The target is a head-tail connector protein from Enterobacteriaceae, or possibly one domain of it.

Target sequence: MITVSLDEVKNHLRIDHDIFDNDLTLKLQAAEARVLAHCQGTDFNKLNDQEILLIKAAMLNLIGFMDRVRAGEERDDKNYLPPSVHQLLMPFRTPGII

The binding site comprises the N-terminus (Met1 to Thr3), a helical face from Gln29 to Ala37, and the adjoining stretch from Cys39 to Leu47. The binder is an antibody Fv.

Starting sequences: VH: EVQLVESGGGLVQPGGSLRLSCAASGFSINDYSIHWVRQAPGKGLEWVGWIDAEKGKTDYADSVKGRFTISADTSKNTAYLQMNSLRAEDTAVYYCARFLIDDAYWGQGTLVTVSS VL: DIQMTQSPSSLSASVGDRVTITCRASQDPSLGAAWYQQKPGKAPKLLIYSAYHLKSGVPSRFSGSGSGTDFTLTISSLQPEDFATYYCQQTSSYRPTFGQGTKVEIK

Co-folded model of the target and the binder:
């Protein structure tokens, strides 16, 4: 599965309760939208299991970044991808899109 | 501009054979899988099969497996659907398509009629 | 194979109505579901990809929702040009199979 679950997000962030579930769901949906926008033009039928894991890892890392940044390092750049996320997604760029 | 153009449809008797072509332009069929989707008159969309020309892989719906073969000629940038042992229920408009995460491209379709 | 079970098979509605179409996958598709609109004699047109994401140029009255195995297409205020047949498609690395379709007709 490419889509990460709320339980996977909570494991990634080491959260063992439900208090922030609404916030995490919003971040999950935003991270999916941002990662899929980066993967424009990707042929999903040609993805292998390893490539699916790269997309999943990118989503989890982006969610982790969003959670840490809210605490005092907020940015106005809505299109920013952390370098580690960008690197994971490089194989899925459409030619001519930066 | 991405385009897909189907051709080769027509009238054929039950048990007969027909080959459809899907000519692609604006992209290489070596870089993107090509799908065949059919629609019987007044019915829904039915996925038929696909080809990954780069890896030489194909897959087929159970309803056509063993009777239909998908191939590609990358030098002509064209995919083919070879249909053998045709039945009345194979009567449909046949589309070729390119499916992406965020987009889909379809041809205009070619009609295959299987009738005595 | 991931089978898509779409409901209803048809519905009648008036201009301005809110319309909801549902689709259930037999197992969780990797990228959720896509939604297509088809008018007679035309190839299908993509509306929604990955369950939520509106394709560029599609009117905002169309929306998608769902996760796991349950997906919904909503038209918030039906317009005359929306009378068509709608299909869900599961999006995975294997077979991009379709639901049976929902015909939306004038009441």

Numbering is sequential along each chain. Antibody residues are marked VH or VL, and unmarked residues belong to the target. All structures and effects on binding come from computation rather than experiment. Each design is built on and compared with the reference, the best design so far.

## Design 1

VH p.Ser33Thr alters a hydrogen-bond partner of Asp43, while VH p.Ile101Asn and VL p.Leu31Ile replace side chains lying against Thr42/Phe44 and Ile2/Phe44, respectively. The combination is computed to be favorable and becomes the reference. The pose shifts: VL Ile31 meets Leu36, VH Thr33 retains Asp43, and VH His35 loses Asn45. VH Asn101 hydrogen-bonds to the backbone of Leu36, Cys39, Gly41 and Thr42. An amide plausibly suits these polar groups better than a hydrocarbon, although its contribution is not isolated.

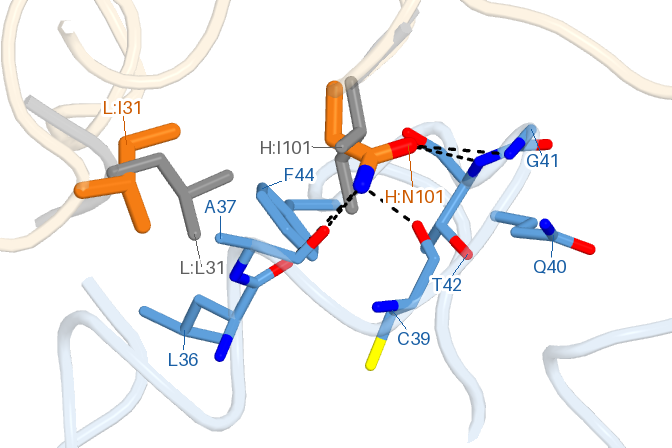
VH p.Ile101Asn and VL p.Leu31Ile near Leu36, Thr42 and Phe44, with old side chains gray, new ones orange and target residues blue. Each close-up shows one of several predicted models, with close polar atoms joined by dashes; only those that persist from model to model count as bonds in the text.

## Design 2

VH p.Phe99Thr replaces a ring that now only grazes Asp43, and VL p.Tyr94Asp one that contacts Met1 and Asn45. Predicted binding is much weaker, and no reliable pose emerges. Losing aromatic bulk may undermine the loops or their fit.

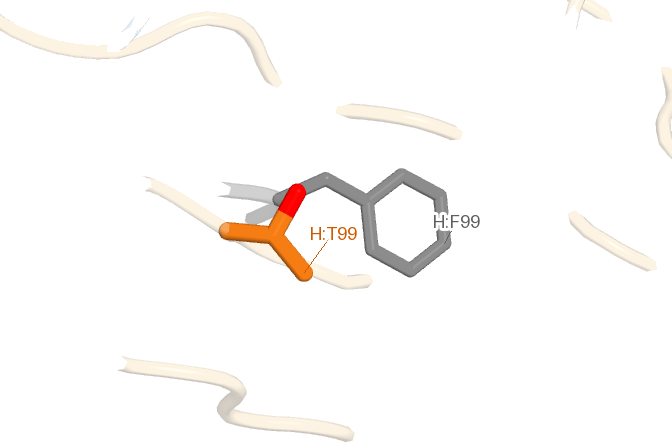
Close-up of VH p.Phe99Thr.

## Design 3

VH p.Asp52Glu lengthens a salt-bridge partner of Lys46, and VH p.Phe99Tyr adds a hydroxyl to the ring near Asp43. This is a far poorer predicted binder, with an uncertain placement. Both mutations are conservative, suggesting tight geometric demands at one position or both.

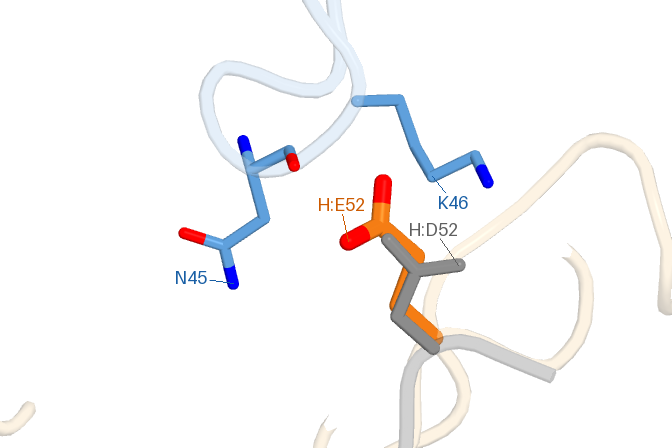
VH p.Asp52Glu beside Asn45 and Lys46.

## Design 4

VH p.Asp52Thr removes a charge paired with Lys46. VH p.Asp102Thr replaces a residue that touches Gln40 and hydrogen-bonds to the Gly41 backbone. The pair is computed to be highly unfavorable and yields no dependable pose. Threonine cannot form the salt bridge, which may contribute.

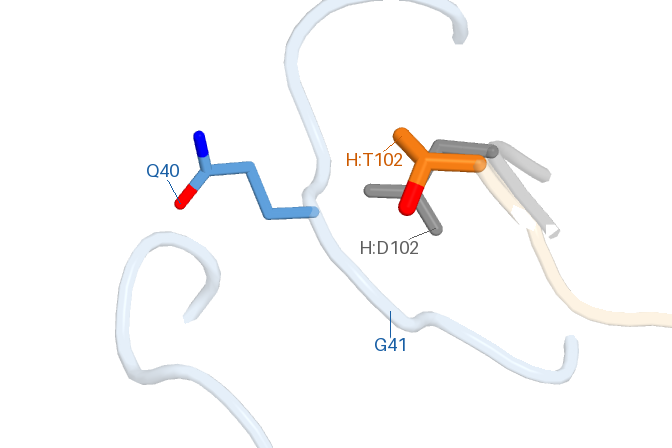
VH p.Asp102Thr beside Gln40 and Gly41.

## Design 5

VH p.Asp102Asn neutralizes the same neighbor of Gln40 and Gly41, and VL p.Ser92Tyr enlarges a residue skimming Met1. Predicted binding is stronger, and both are carried forward. VH Asn102 preserves its contacts, while VL Tyr92 rests against Met1 and Thr3 and forms a backbone hydrogen bond with Met1. VL Ser30 now bonds to Glu32, and VL Ile31 trades Leu36 for Met1 and Glu32. Better coverage of the N-terminus may explain the gain.

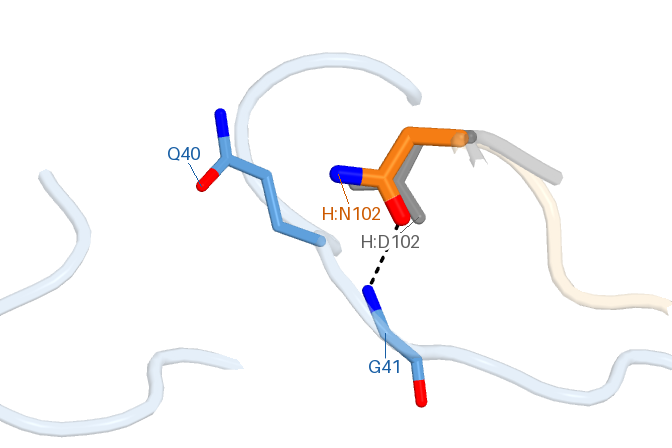
VH p.Asp102Asn beside Gln40 and Gly41.

## Design 6

VH p.Asn30Gln extends a residue whose backbone bonds to Lys46, and VH p.Trp50Thr removes a ring at the edge of Asn45. The result is a much poorer predicted binder. The Lys46 bond survives, but VH Thr50 makes no stable contact, and VL Ile31 and VL Thr91 lose Met1. The tryptophan may support the interface indirectly.

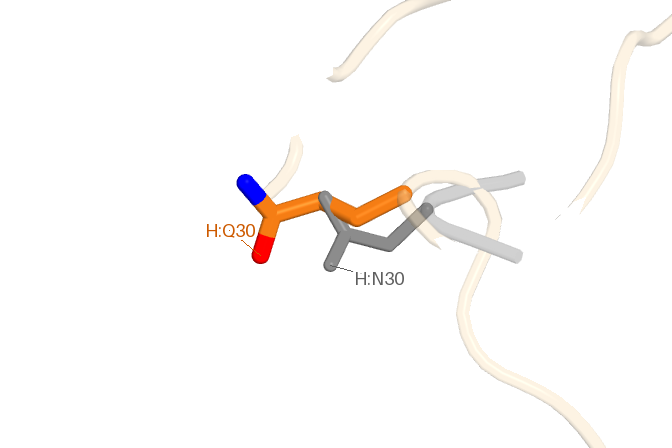
Close-up of VH p.Asn30Gln.

## Design 7

VL p.Tyr92Leu and VL p.Tyr94Ser remove rings from Met1/Thr3 and Asn45, respectively. Predicted binding is far weaker. VL Leu92 moves to Leu36 and Phe44, VL Ser94 scarcely reaches Asn45, and the backbone bonds to Met1 disappear. The smaller side chains seem unable to hold this arrangement.

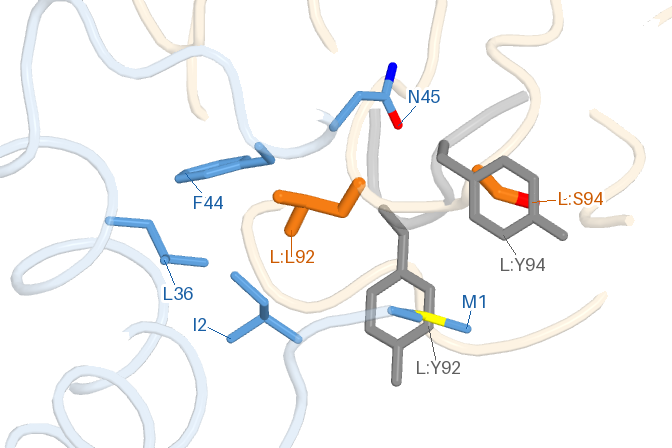
VL p.Tyr92Leu and VL p.Tyr94Ser near Met1, Leu36, Phe44 and Asn45.

## Design 8

VH p.Phe99Leu alters the marginal neighbor of Asp43, and VL p.Ser30Asn the hydrogen-bond partner of Glu32. They are computed to be strongly unfavorable, leaving the pose unresolved. Every substitution of VH Phe99 accompanies a large loss, hinting at a structural role, though none occurs alone.

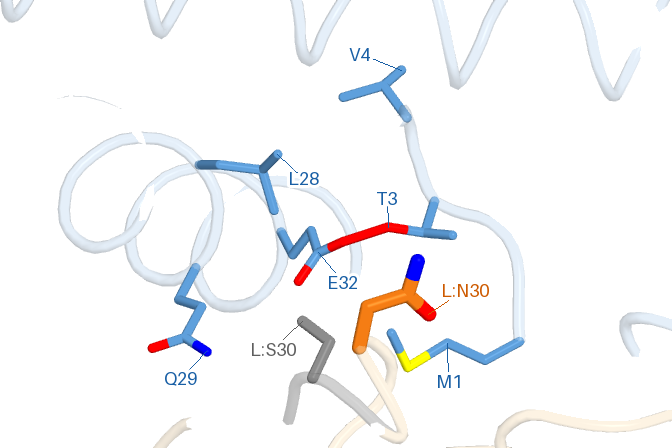
VL p.Ser30Asn near Thr3, Gln29 and Glu32.

## Design 9

VL p.Ser30Asn, at Glu32, returns with VL p.Gly32Leu, at the fringe of Met1, and VL p.Tyr94Ile, against Asn45. This is a far poorer predicted binder. The Glu32 and Asn45 contacts persist and VL Leu32 reaches Leu36, although VL Ile31 loses Met1. These contacts hardly explain the loss; replacing glycine might strain the loop.

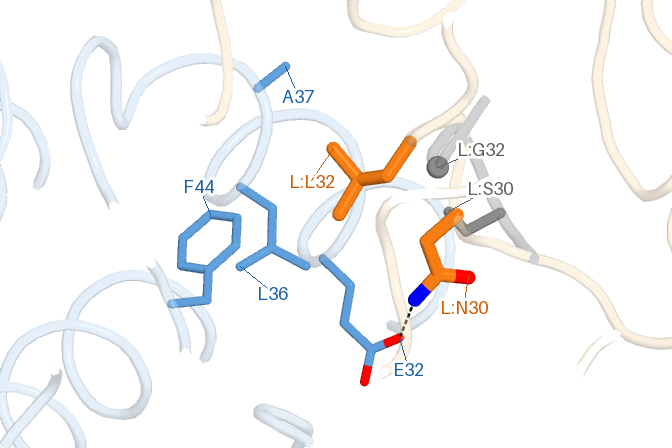
VL p.Ser30Asn and VL p.Gly32Leu near Glu32, Leu36 and Phe44.

## Design 10

VH p.Leu100Ser shortens a side chain covering Gly41 to Asp43, and VH p.Asn102His puts a ring beside Gln40 and Gly41. Predicted binding is much weaker, with no trustworthy pose. Lost coverage or crowding of the target loop could be responsible.

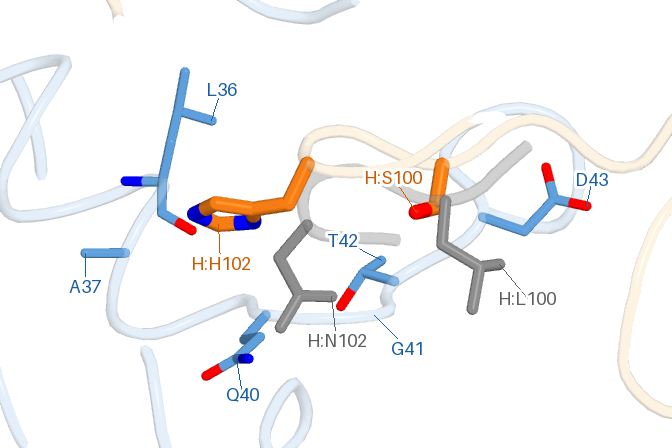
VH p.Leu100Ser and VH p.Asn102His near Gln40 to Asp43.

## Design 11

VH p.Asp31Asn neutralizes a residue brushing Lys46, while VH p.Leu100Gly strips the side chain from Gly41 to Asp43. The pair is computed to be very unfavorable. VH Asn31 remains peripheral, and VH Gly100 only grazes Thr42, so lost packing is the likelier cause.

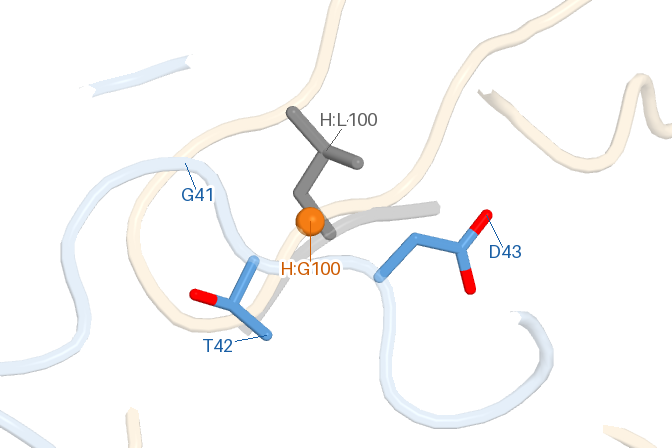
VH p.Leu100Gly beside Gly41, Thr42 and Asp43.

## Design 12

VH p.Asp31Tyr adds bulk near Lys46, and VL p.Tyr92Asp replaces the ring against Met1 and Thr3. The design is a much poorer predicted binder and cannot be placed reliably. A short carboxylate probably suits the nonpolar methionine side chain badly.

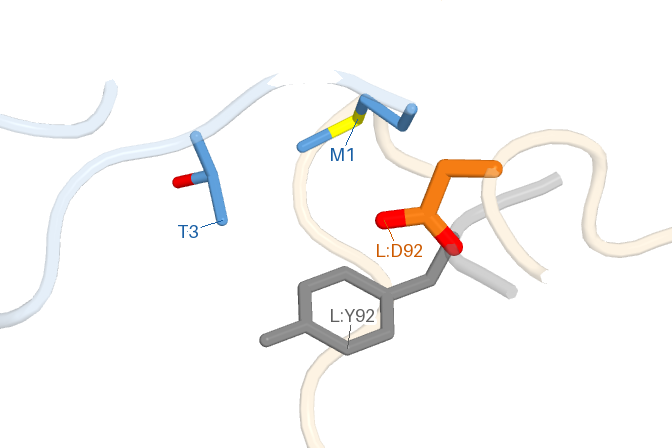
VL p.Tyr92Asp beside Met1 and Thr3.

## Design 13

VL p.Pro29Ile changes a residue just within reach of Met1, and VL p.Ser93Thr one without lasting target contact. Predicted binding is stronger, making this the reference. Both new residues merely skim Met1, and VL Ile31 loses it, but VL Tyr52 gains Ala33 and framework VL Ser67 hydrogen-bonds to Gln29. The benefit appears indirect, perhaps through loops settling against the helix.

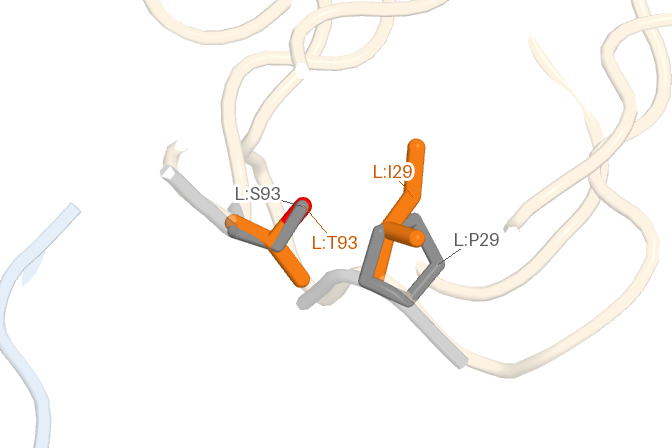
Close-up of VL p.Pro29Ile and VL p.Ser93Thr.

## Design 14

VL p.Lys55His lies off the interface, VL p.Thr91Asp alters a backbone partner of Met1, and VL p.Tyr94Pro removes a ring from Phe44 and Asn45. Together they are computed to be unfavorable. The Met1 bond holds, but VL Pro94 hardly reaches Asn45, which also loses its VH Thr33 hydrogen bond and VH Trp50 contact. Looser enclosure of Asn45 is a plausible cause.

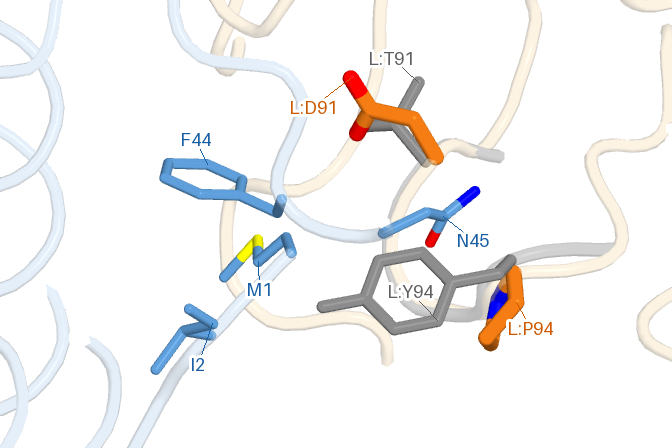
VL p.Tyr94Pro and VL p.Thr91Asp near Met1, Phe44 and Asn45.

## Design 15

VH p.Leu100Thr, over Gly41 to Asp43, joins the noncontacting VL p.Lys55His and VL p.Thr91Asp at Met1. Predicted binding is far weaker. VH Thr100 keeps Gly41 and Thr42 but loses Asp43, and VL Asp91 no longer bonds to Met1. Loosening both regions together may be costly.

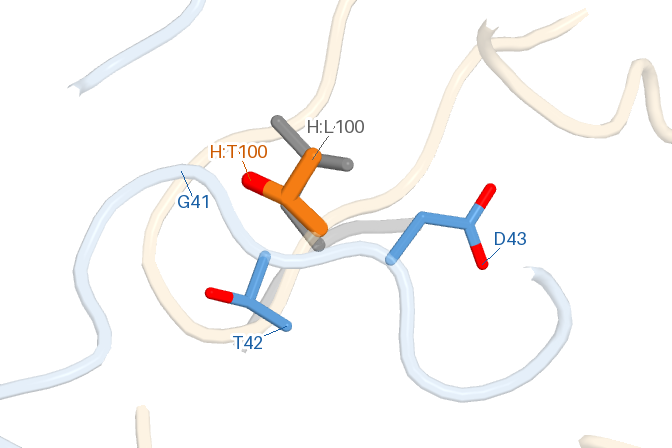
VH p.Leu100Thr beside Gly41, Thr42 and Asp43.

## Design 16

VH p.Asn102Phe replaces an amide now bonded to both Gln40 and the Gly41 backbone. VL p.Tyr92Phe removes the hydroxyl from the ring against Met1. This is a far poorer predicted binder, without a credible pose. The former seems the likelier cause, since a phenyl ring cannot supply those hydrogen bonds.

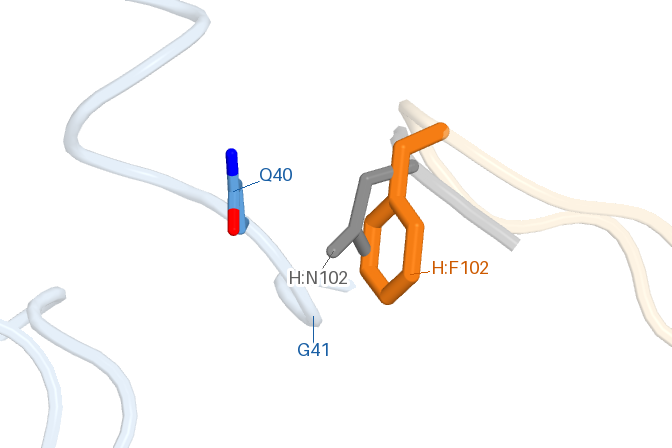
VH p.Asn102Phe beside Gln40 and Gly41.

## Design 17

VH p.Leu100Thr, over Gly41 to Asp43, recurs with VL p.Tyr52Arg, which replaces a ring against Ala33. Predicted binding is essentially unchanged, and the reference stands. VL Arg52 makes no persistent contact, VH Thr100 again covers Gly41 and Thr42, and VL Tyr94 gains a hydrogen bond to the Phe44 backbone. Threonine thus appears tolerable here, suggesting that the VL mutations contribute to the loss in design 15.

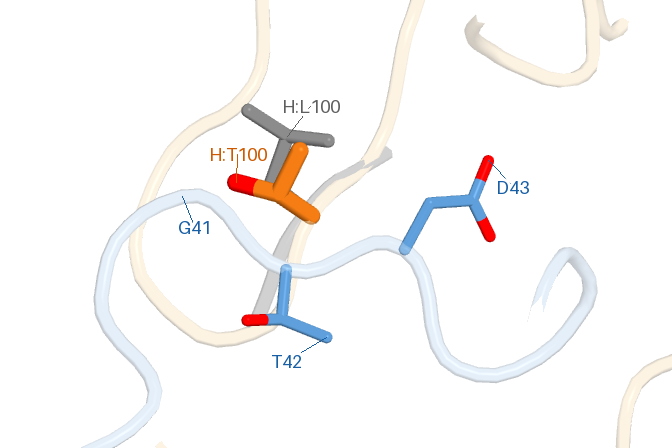
VH p.Leu100Thr beside Gly41, Thr42 and Asp43.

## What the target favors

Design 13, which includes the mutations of designs 1 and 5, is the best overall. It is a far better predicted binder than the starting antibody, with moderate confidence in its modelled interface.

Final sequences: VH: EVQLVESGGGLVQPGGSLRLSCAASGFSINDYTIHWVRQAPGKGLEWVGWIDAEKGKTDYADSVKGRFTISADTSKNTAYLQMNSLRAEDTAVYYCARFLNNDAYWGQGTLVTVSS VL: DIQMTQSPSSLSASVGDRVTITCRASQDISIGAAWYQQKPGKAPKLLIYSAYHLKSGVPSRFSGSGSGTDFTLTISSLQPEDFATYYCQQTYTYRPTFGQGTKVEIK

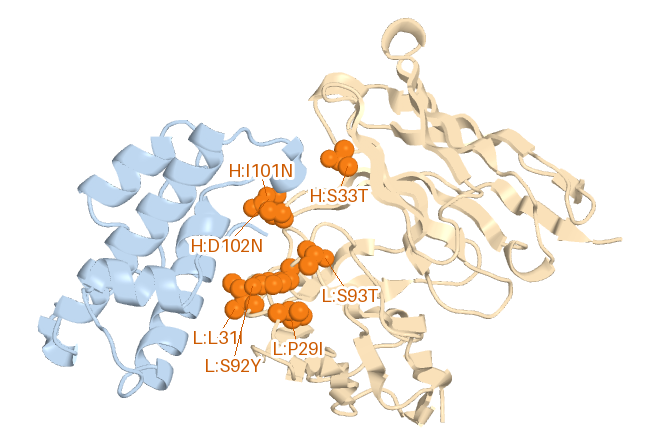
The final complex, with the target pale blue, the antibody pale orange and mutated side chains as orange spheres.

Because mutations always come in groups, individual preferences remain inferences. The predictions favor compact amides at VH 101 and 102 for hydrogen bonding along Leu36 to Thr42, and leucine, or possibly threonine, at VH 100 to cover the loop. They favor VH Thr33 as a hydroxyl partner for Asp43 and Asn45, and acidic VH Asp52 and VH Glu54 opposite Lys46. Tyrosines at VL 92 and 94 suit Met1 and Phe44/Asn45, respectively, while VL Ser30 and VL Ile31 offer the helix a hydrogen bond and nonpolar packing.

The predictions argue against rings at VH 102, serine or glycine at VH 100, and replacing VH Asp52 or either of those tyrosines. They also favor retaining VH Phe99, VH Trp50 and VL Gly32, whose modest direct contacts may understate their role in shaping the binding surface.